# Residue replacements in a minibinder against translation initiation factor IF-1

The target is bacterial translation initiation factor IF-1.

Target sequence: MAKEEAIEMNGTVLDTLPNTMFRVELENGHVITAHISGKMRKNYIKILTGDTVKVELTPYDLSKGRITFRET

Starting binder sequence: SNYELGVYLASLVLGVLNGDEEALEAFGNYLSPDEVAEIRREGEKVDQNSADSKAHFLTQAKDILINSDRFKDDDEMIDEIDRAIVLLIFDVYQ

Modelled complex:
């Protein structure tokens, strides 16, 4: 099955959650739960409250995603 | 494809979570004995009644895979492993 195209949005980290998850307020105002990407963990990127991040949303549940990039 | 292998590796991780010894044996085709032993040790710690415990194992197994000798330098494969296992992590909270 071909890979579906991912929806990416910018957001601001509101809170840290257990197991490397975060609450993120997307640019459209919705709050989602996101997991830090494995690449970012491998590179020791730390995500803190207030950080601007890029999130790849899951295909069938747009309230969930992966953090793929940290700006700022 | 990298997508299909990522889904397969995630299915092996889920097998270990559920106590399937055949999944650990299958990991031997991809991981060193030390890496397989590390996954086995993390699986033995799992509390089947705790979503947080299951999510922790899935996160640890994902880290073992993406830092493994076979996959550590393959960025596209790392992304597919990560995508597949993150879906499992979200599922344990459902």
């Amino acid at each position: 099955m071909a890979k579906e195209e991912a929806i990416e949005m910018n957001g601001t980290v509101l809170d840290t959650l257990p197991n490397t998850m975060f609450r993120v307020e997307l640019e459209n105002g919705h709050v989602i739960t996101a997991h830090i990407s494995g690449k970012m963990r491998k590179n020791y990127i730390k995500i803190l409250t207030g950080d601007t991040v890029k999130v790849e949303l899951t295909p069938y549940d747009l309230s969930k995603g992966r953090i793929t990039f940290r700006e700022t | 494809s990298n997508y299909e292998l990522g889904v397969y590796l995630a299915s092996l991780v889920l097998g270990v979570l559920n106590g399937d010894e055949e999944a650990l044996e299958a990991f031997g085709n991809y991981l060193s004995p030390d890496e397989v032993a590390e996954i086995r040790r993390e699986g033995e710690k799992v509390d089947q009644n705790s979503a947080d415990s299951k999510a922790h194992f899935l996160t640890q197994a994902k880290d073992i895979l993406i830092n493994s000798d076979r996959f550590k330098d393959d960025d596209e494969m790392i992304d597919e492993i990560d995508r597949a296992i993150v879906l499992l992590i979200f599922d344990v909270y459902q």

All structures and binding effects described here are computational predictions rather than measurements.

## Round 1: Asp79Leu/Leu87Gly

In helix 5 of the starting binder, the initial reference, Asp79 forms salt bridges with target Lys39 and Arg66, and Leu87 touches target Thr58. Per the model, Asp79Leu/Leu87Gly probably impairs recognition severely. No reliable pose emerges. Removing an acid from between basic residues is a plausible cause, although glycine may also destabilize the helix.

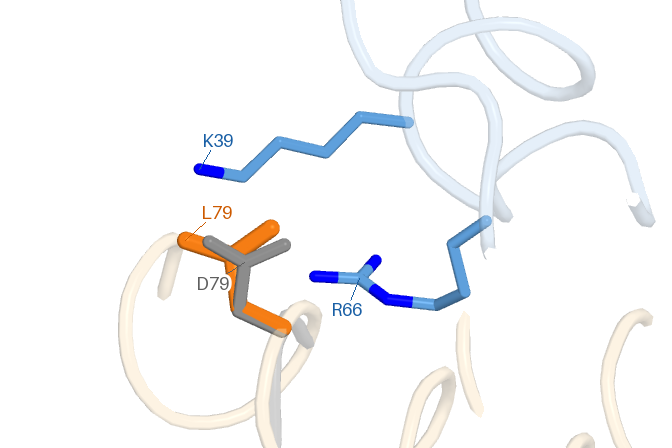
Asp79Leu, overlaid on the reference pose near target Lys39 and Arg66, with the old side chain gray, the new one orange and target residues blue. In every panel, a dashed line is a polar contact in that particular model; a bond that most other predictions lack is treated as absent in the text.

## Round 2: Ala55Val/Thr59Ile

In binder helix 4, Ala55 rests against target Asn19, while Thr59 grazes target Asn19, Thr20, His35 and Arg41. The predicted binding call for Ala55Val/Thr59Ile is essentially no change, and the reference stands. Val55 keeps the contact and Ile59 settles against target Asn19 and His35, without evident net benefit.

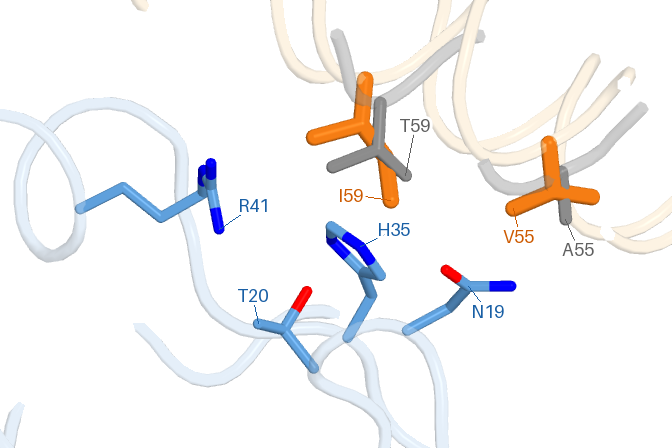
Ala55Val/Thr59Ile beside target Asn19, Thr20, His35 and Arg41.

## Round 3: Phe27Leu/Thr59Ile

Binder Phe27, in helix 2, has no persistent target contact, and Thr59 has only glancing ones. Phe27Leu/Thr59Ile is predicted to make the design bind far better, and it becomes the reference. Ile59 again meets target Asn19 and His35, while Leu27 stays off the interface. Since round 2 gives the same isoleucine contacts, they do not explain the gain; Leu27 may act indirectly through the fold.

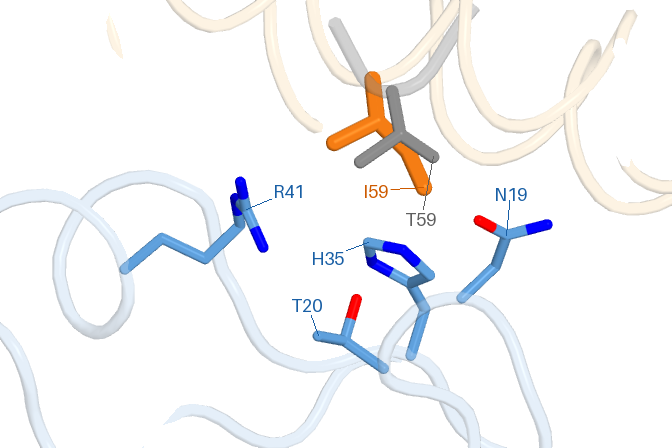
Thr59Ile beside target Asn19, Thr20, His35 and Arg41.

## Round 4: Asp79Ile/Arg83Gln

Binder Asp79 pairs with target Lys39 and Arg66; binder Arg83 pairs with target Glu56 but lies near the like-charged Lys3 and Arg66. The binder bearing Asp79Ile/Arg83Gln is expected to stick far worse than the reference. It cannot be placed with confidence, perhaps because neutral side chains cannot sustain this salt-bridge network.

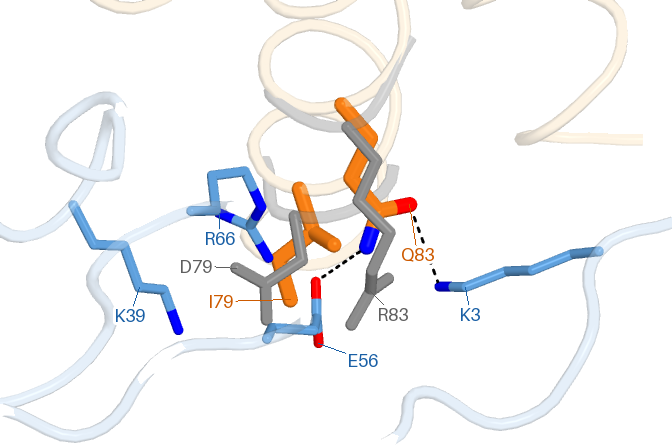
Asp79Ile/Arg83Gln with target Lys3, Lys39, Glu56 and Arg66.

## Round 5: Asp52Ala/Ile59Ser

Binder Asp52 makes a backbone hydrogen bond to target Asn19, and Ile59 lies against target Asn19 and His35. Per the model, Asp52Ala/Ile59Ser probably weakens recognition greatly. Both smaller residues merely brush the target, and binder Asp79 loses its bridge to target Lys39, suggesting that loosening spreads from helix 4 to helix 5.

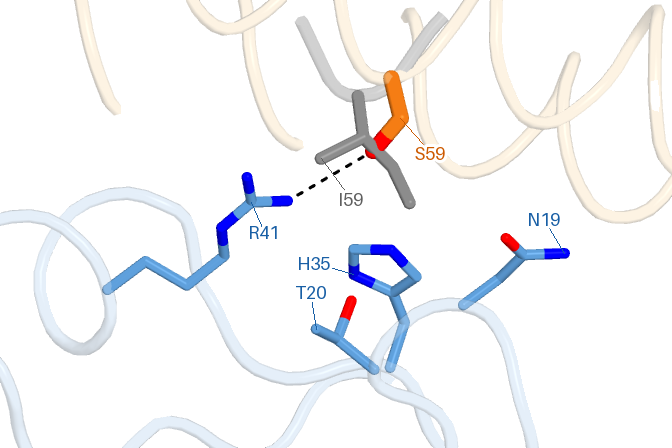
Ile59Ser near target Asn19, Thr20, His35 and Arg41.

## Round 6: Leu87Tyr/Phe90Trp

Binder Leu87 touches target Thr58, and Phe90 covers target Met21, Thr33, Ala34, Lys64 and Gly65. The computed binding call for Leu87Tyr/Phe90Trp is a large loss. No dependable pose is found. Enlarging both side chains, one helical turn apart, may overcrowd this patch.

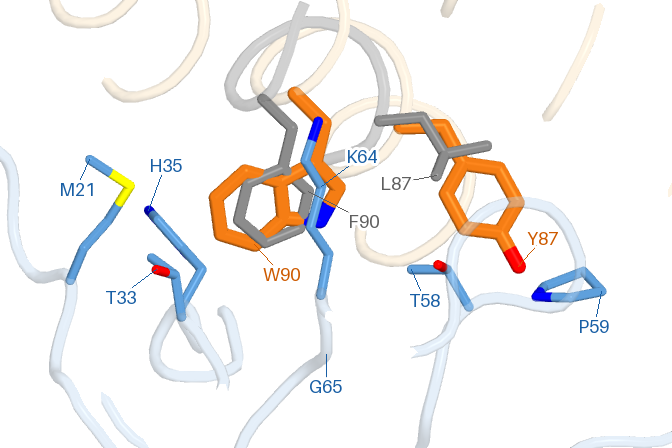
Leu87Tyr/Phe90Trp among target residues including Met21, Thr33, Thr58 and Lys64.

## Round 7: Lys62Glu/Leu87Ser

Binder Lys62 sits near the likewise positive target Arg41, while Leu87 contacts target Thr58. Lys62Glu/Leu87Ser is predicted to make the design bind better, and both replacements enter the reference. Glu62 forms a salt bridge with target Arg41, Ser87 hydrogen-bonds to target Tyr60, and binder Ile78 shifts from target Lys39 to Lys42. Relieved repulsion and the new polar contacts could each contribute.

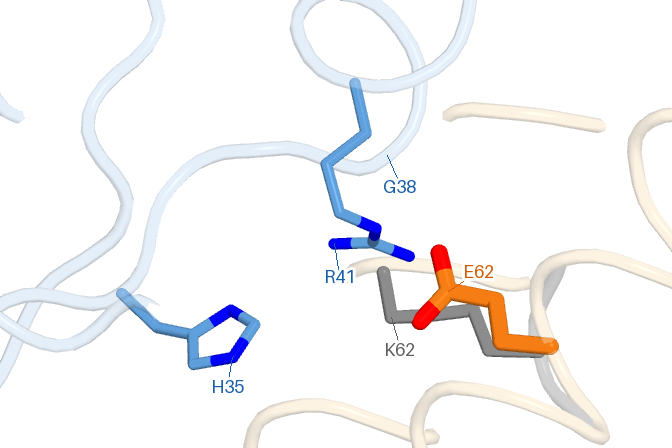
Lys62Glu beside target His35, Gly38 and Arg41.

## Round 8: Asp52Leu/Glu62Arg

Binder Asp52 has its backbone bond to target Asn19, and Glu62 now pairs with target Arg41. The binder bearing Asp52Leu/Glu62Arg is expected to stick far worse than the reference. Its placement is uncertain. Arginine likely restores repulsion with target Arg41, although Leu52 may share responsibility.

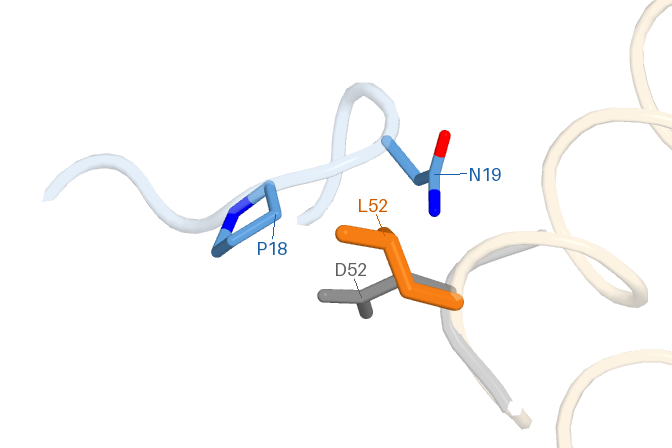
Asp52Leu, overlaid on the reference pose near target Pro18 and Asn19.

## Round 9: Asp52Ser/Asp75Phe

Binder Asp52 bonds to target Asn19, whereas Asp75 scarcely reaches target Lys39. Per the model, Asp52Ser/Asp75Phe probably impairs recognition. Ser52 keeps the backbone bond and adds hydrogen bonding to target Asn19, but Phe75 finds no lasting partner, and binder Asp79 loses its bridge to target Lys39. Reduced negative charge facing a basic surface may be the cost.

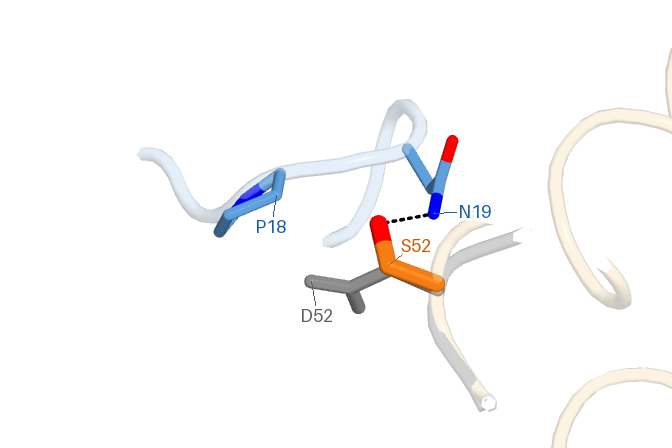
Asp52Ser beside target Pro18 and Asn19.

## Round 10: Ile59Arg/Asp82Leu

Binder Ile59 contacts target Asn19, His35 and Arg41. Binder Asp82 touches target Ser37, hydrogen-bonds to the Gly38 backbone and pairs with Arg66. The predicted binding call for Ile59Arg/Asp82Leu is a heavy loss. No trustworthy pose results. Leucine cannot make aspartate's polar bonds, and Arg59 would probably repel target Arg41.

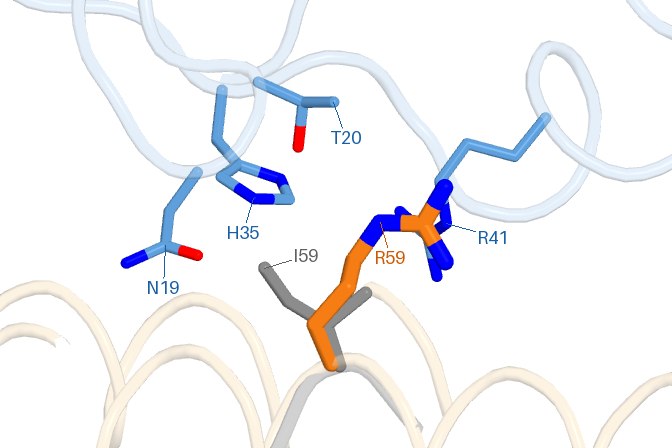
Ile59Arg, overlaid on the reference pose near target Asn19, Thr20, His35 and Arg41.

## Round 11: Ile59Thr/Glu62Thr

Binder Ile59 and Glu62 both engage target Arg41, with Ile59 also touching target Asn19 and His35. Ile59Thr/Glu62Thr is predicted to leave binding about the same and is not retained. Thr62 hardly reaches Arg41, but Thr59 hydrogen-bonds to His35, and binder Asp82 takes up a salt bridge with Arg41. These gains may offset the lost pairing.

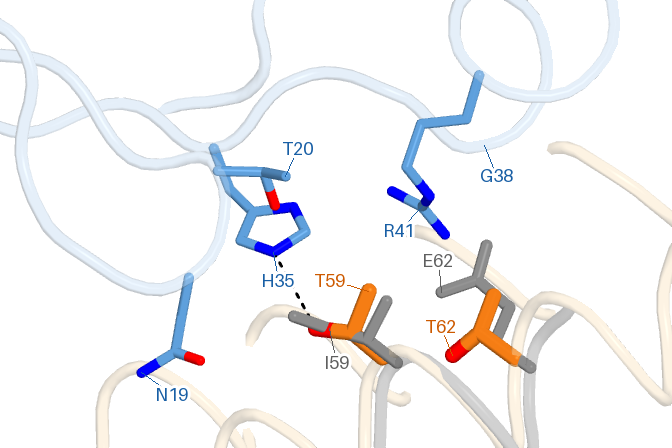
Ile59Thr/Glu62Thr with target Asn19, Thr20, His35, Gly38 and Arg41.

## Round 12: Glu62Tyr/Asp79Glu

Binder Glu62 bridges to target Arg41, and Asp79 to target Lys39 and Arg66. The binder bearing Glu62Tyr/Asp79Glu is expected to stick far worse than the reference. Tyr62 lies against target Gly38 and Arg41 and bonds to the Gly38 backbone, while Glu79 retains only Arg66. The ring's contacts apparently fail to repay the lost salt bridges, and its bulk may displace neighbors.

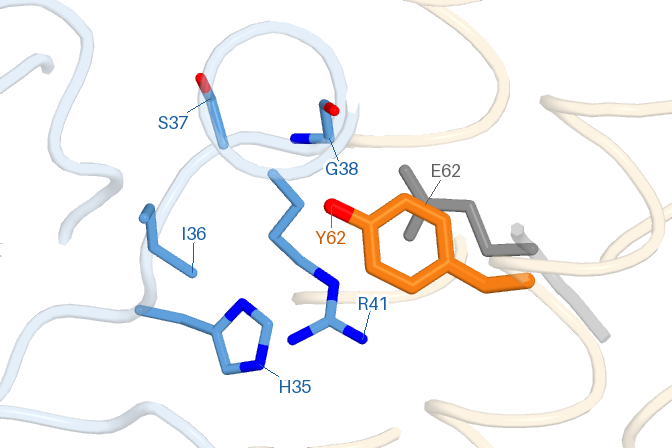
Glu62Tyr beside target His35, Ile36, Ser37, Gly38 and Arg41.

## Round 13: Ala55Thr/Asp63Glu

Binder Ala55 touches target Asn19, and Asp63 pairs with target Arg41. Per the model, Ala55Thr/Asp63Glu probably impairs recognition sharply. Both contacts survive, although binder Tyr93 loses its hydrogen bond to target Asn19 and binder Asp52 bonds to that residue differently. These small shifts do not readily explain so large an effect.

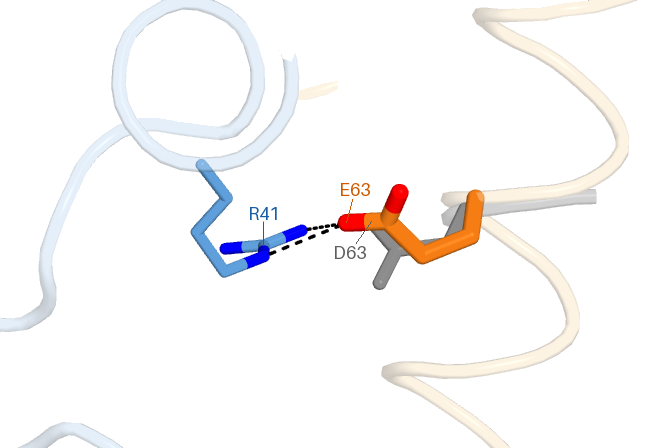
Asp63Glu beside target Arg41.

## Round 14: Arg83Tyr/Val86Trp

Binder Arg83 pairs with target Glu56, and Val86 rests on target His35 and Arg66. The computed binding call for Arg83Tyr/Val86Trp is a large loss. Tyr83 touches target Ala2, Lys3 and Arg66 without the salt bridge, while Trp86 meets target Thr58, Gly65 and Arg66. Binder Ile89 also leaves target His35, suggesting that the added bulk unseats helix 5.

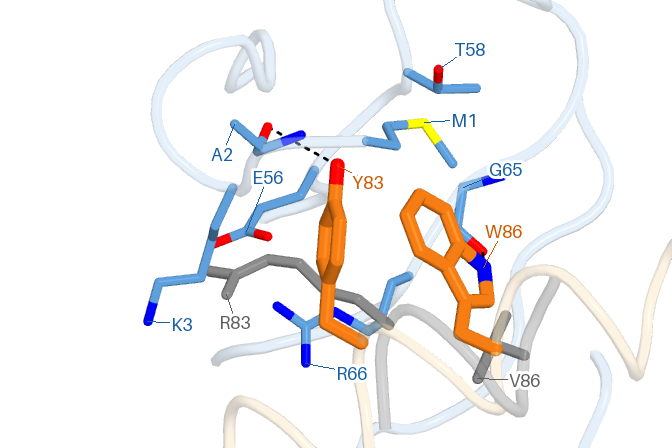
Arg83Tyr/Val86Trp among target residues including Lys3, Glu56, Thr58, Gly65 and Arg66.

## Round 15: Arg83Asp/Phe90Leu

Binder Arg83 bridges to target Glu56, and Phe90 occupies the patch around target Met21 and Thr33. Arg83Asp/Phe90Leu is predicted to make the design bind far worse. Asp83 pairs with target Arg66 but faces the negative Glu56, and Leu90 reaches only target His35 and Lys64. Repulsion, poorer coverage or both may be responsible.

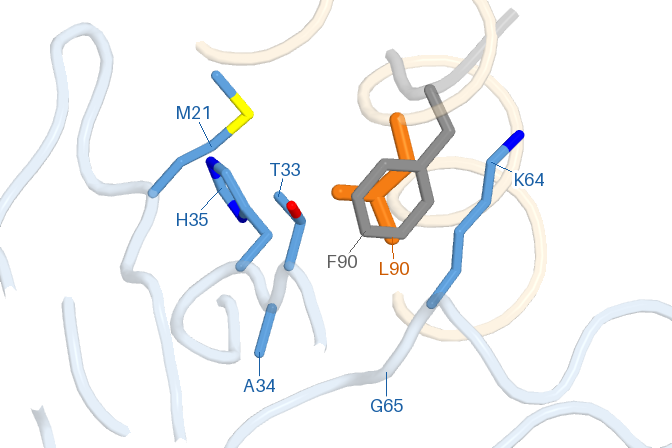
Phe90Leu with target Met21, Thr33, Ala34, His35, Lys64 and Gly65.

## Round 16: Asp79Glu/Phe90His

Binder Asp79 pairs with target Lys39 and Arg66, while Phe90 covers the target's Met21 patch. The binder bearing Asp79Glu/Phe90His is expected to stick about as well as the reference, which stays. His90 touches target Met21, Thr33 and Lys64 and bonds to the Gly65 backbone, so a modest ring may suffice. Glu79 again keeps only target Arg66; its tolerance here points toward Tyr62 as the liability in round 12.

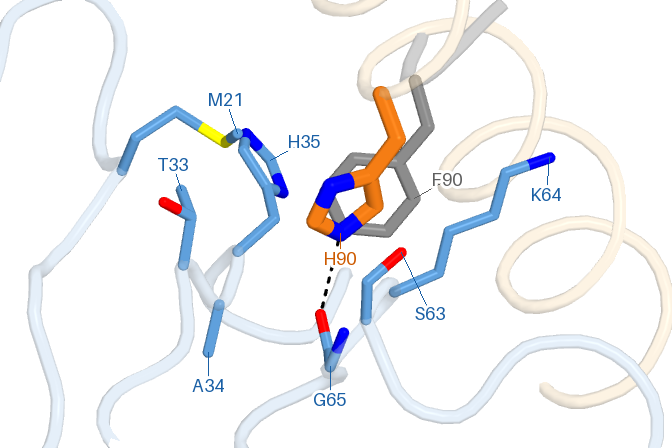
Phe90His among target residues including Met21, Thr33, Lys64 and Gly65.

## Round 17: Asp63Trp/Ile66Trp

Binder Asp63 pairs with target Arg41, and Ile66 sits against target Gly38 and Lys42, with a backbone bond to the latter. Per the model, Asp63Trp/Ile66Trp probably impairs recognition severely. Trp63 meets target Lys42 and Trp66 meets target Gly38 and Arg41, but the salt bridge disappears and binder Ile59 leaves target His35 and Arg41. The large rings may wedge the surfaces apart.

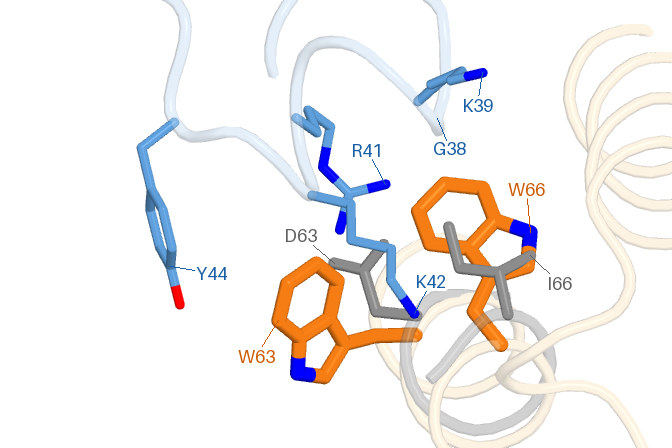
Asp63Trp/Ile66Trp with target Gly38, Lys39, Arg41, Lys42 and Tyr44.

## Round 18: Ala55Val/Asp91Glu

Binder Ala55 contacts target Asn19, while binder Asp91 has no stable partner. The predicted binding call for Ala55Val/Asp91Glu is no appreciable change, and the reference stands. Val55 preserves the contact and Glu91 remains unengaged, consistent with tolerance of these conservative replacements.

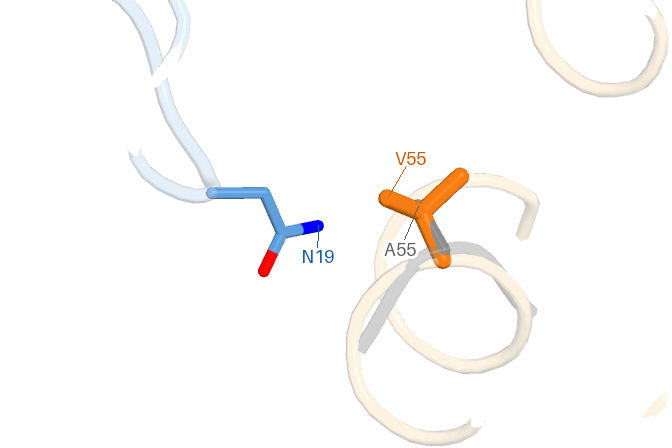
Ala55Val beside target Asn19.

## Final design and target preferences

The best design comes from round 7 and carries Phe27Leu/Thr59Ile/Lys62Glu/Leu87Ser. It is predicted to bind far better than the start, with a confidently modelled interface.

Final binder sequence: SNYELGVYLASLVLGVLNGDEEALEALGNYLSPDEVAEIRREGEKVDQNSADSKAHFLIQAEDILINSDRFKDDDEMIDEIDRAIVSLIFDVYQ

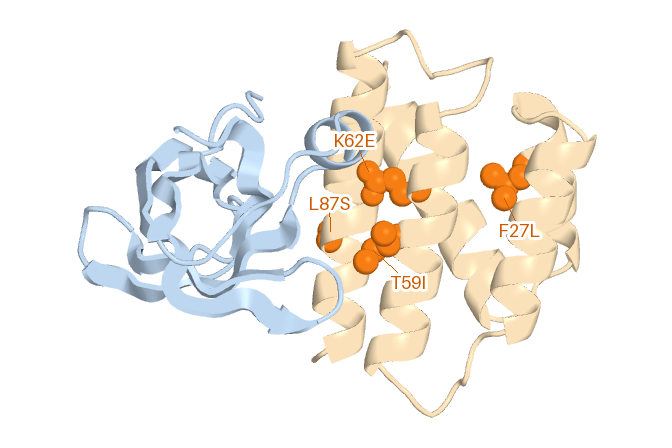
The final complex, with the target pale blue, the binder pale orange and side chains that differ from the start as orange spheres.

The predictions favor acidic side chains on binder helices 4 and 5 facing target Lys39, Arg41 and Arg66: Asp63, Asp82, an acid at 79 and Glu62, although threonine at 62 is tolerated alongside Thr59. Binder Arg83 supplies the opposite charge for target Glu56.

Around these charges, they favor compact binder residues: alanine or valine at 55, isoleucine or threonine at 59, Ile66 and Val86. Phenylalanine or histidine at 90 suits the target's Met21 patch. Binder Asp52 and Tyr93 hydrogen-bond to target Asn19, and Ser87 to target Tyr60. Binder Leu27 accompanies the largest predicted gain without a steady interface contact.

Because all replacements come in pairs, individual preferences remain inferences. The predictions disfavor positive charge near target Arg41, hydrophobic replacement of the binder's acids at 63, 79 and 82, and bulky aromatics at binder positions 62, 66, 83, 86 and 87.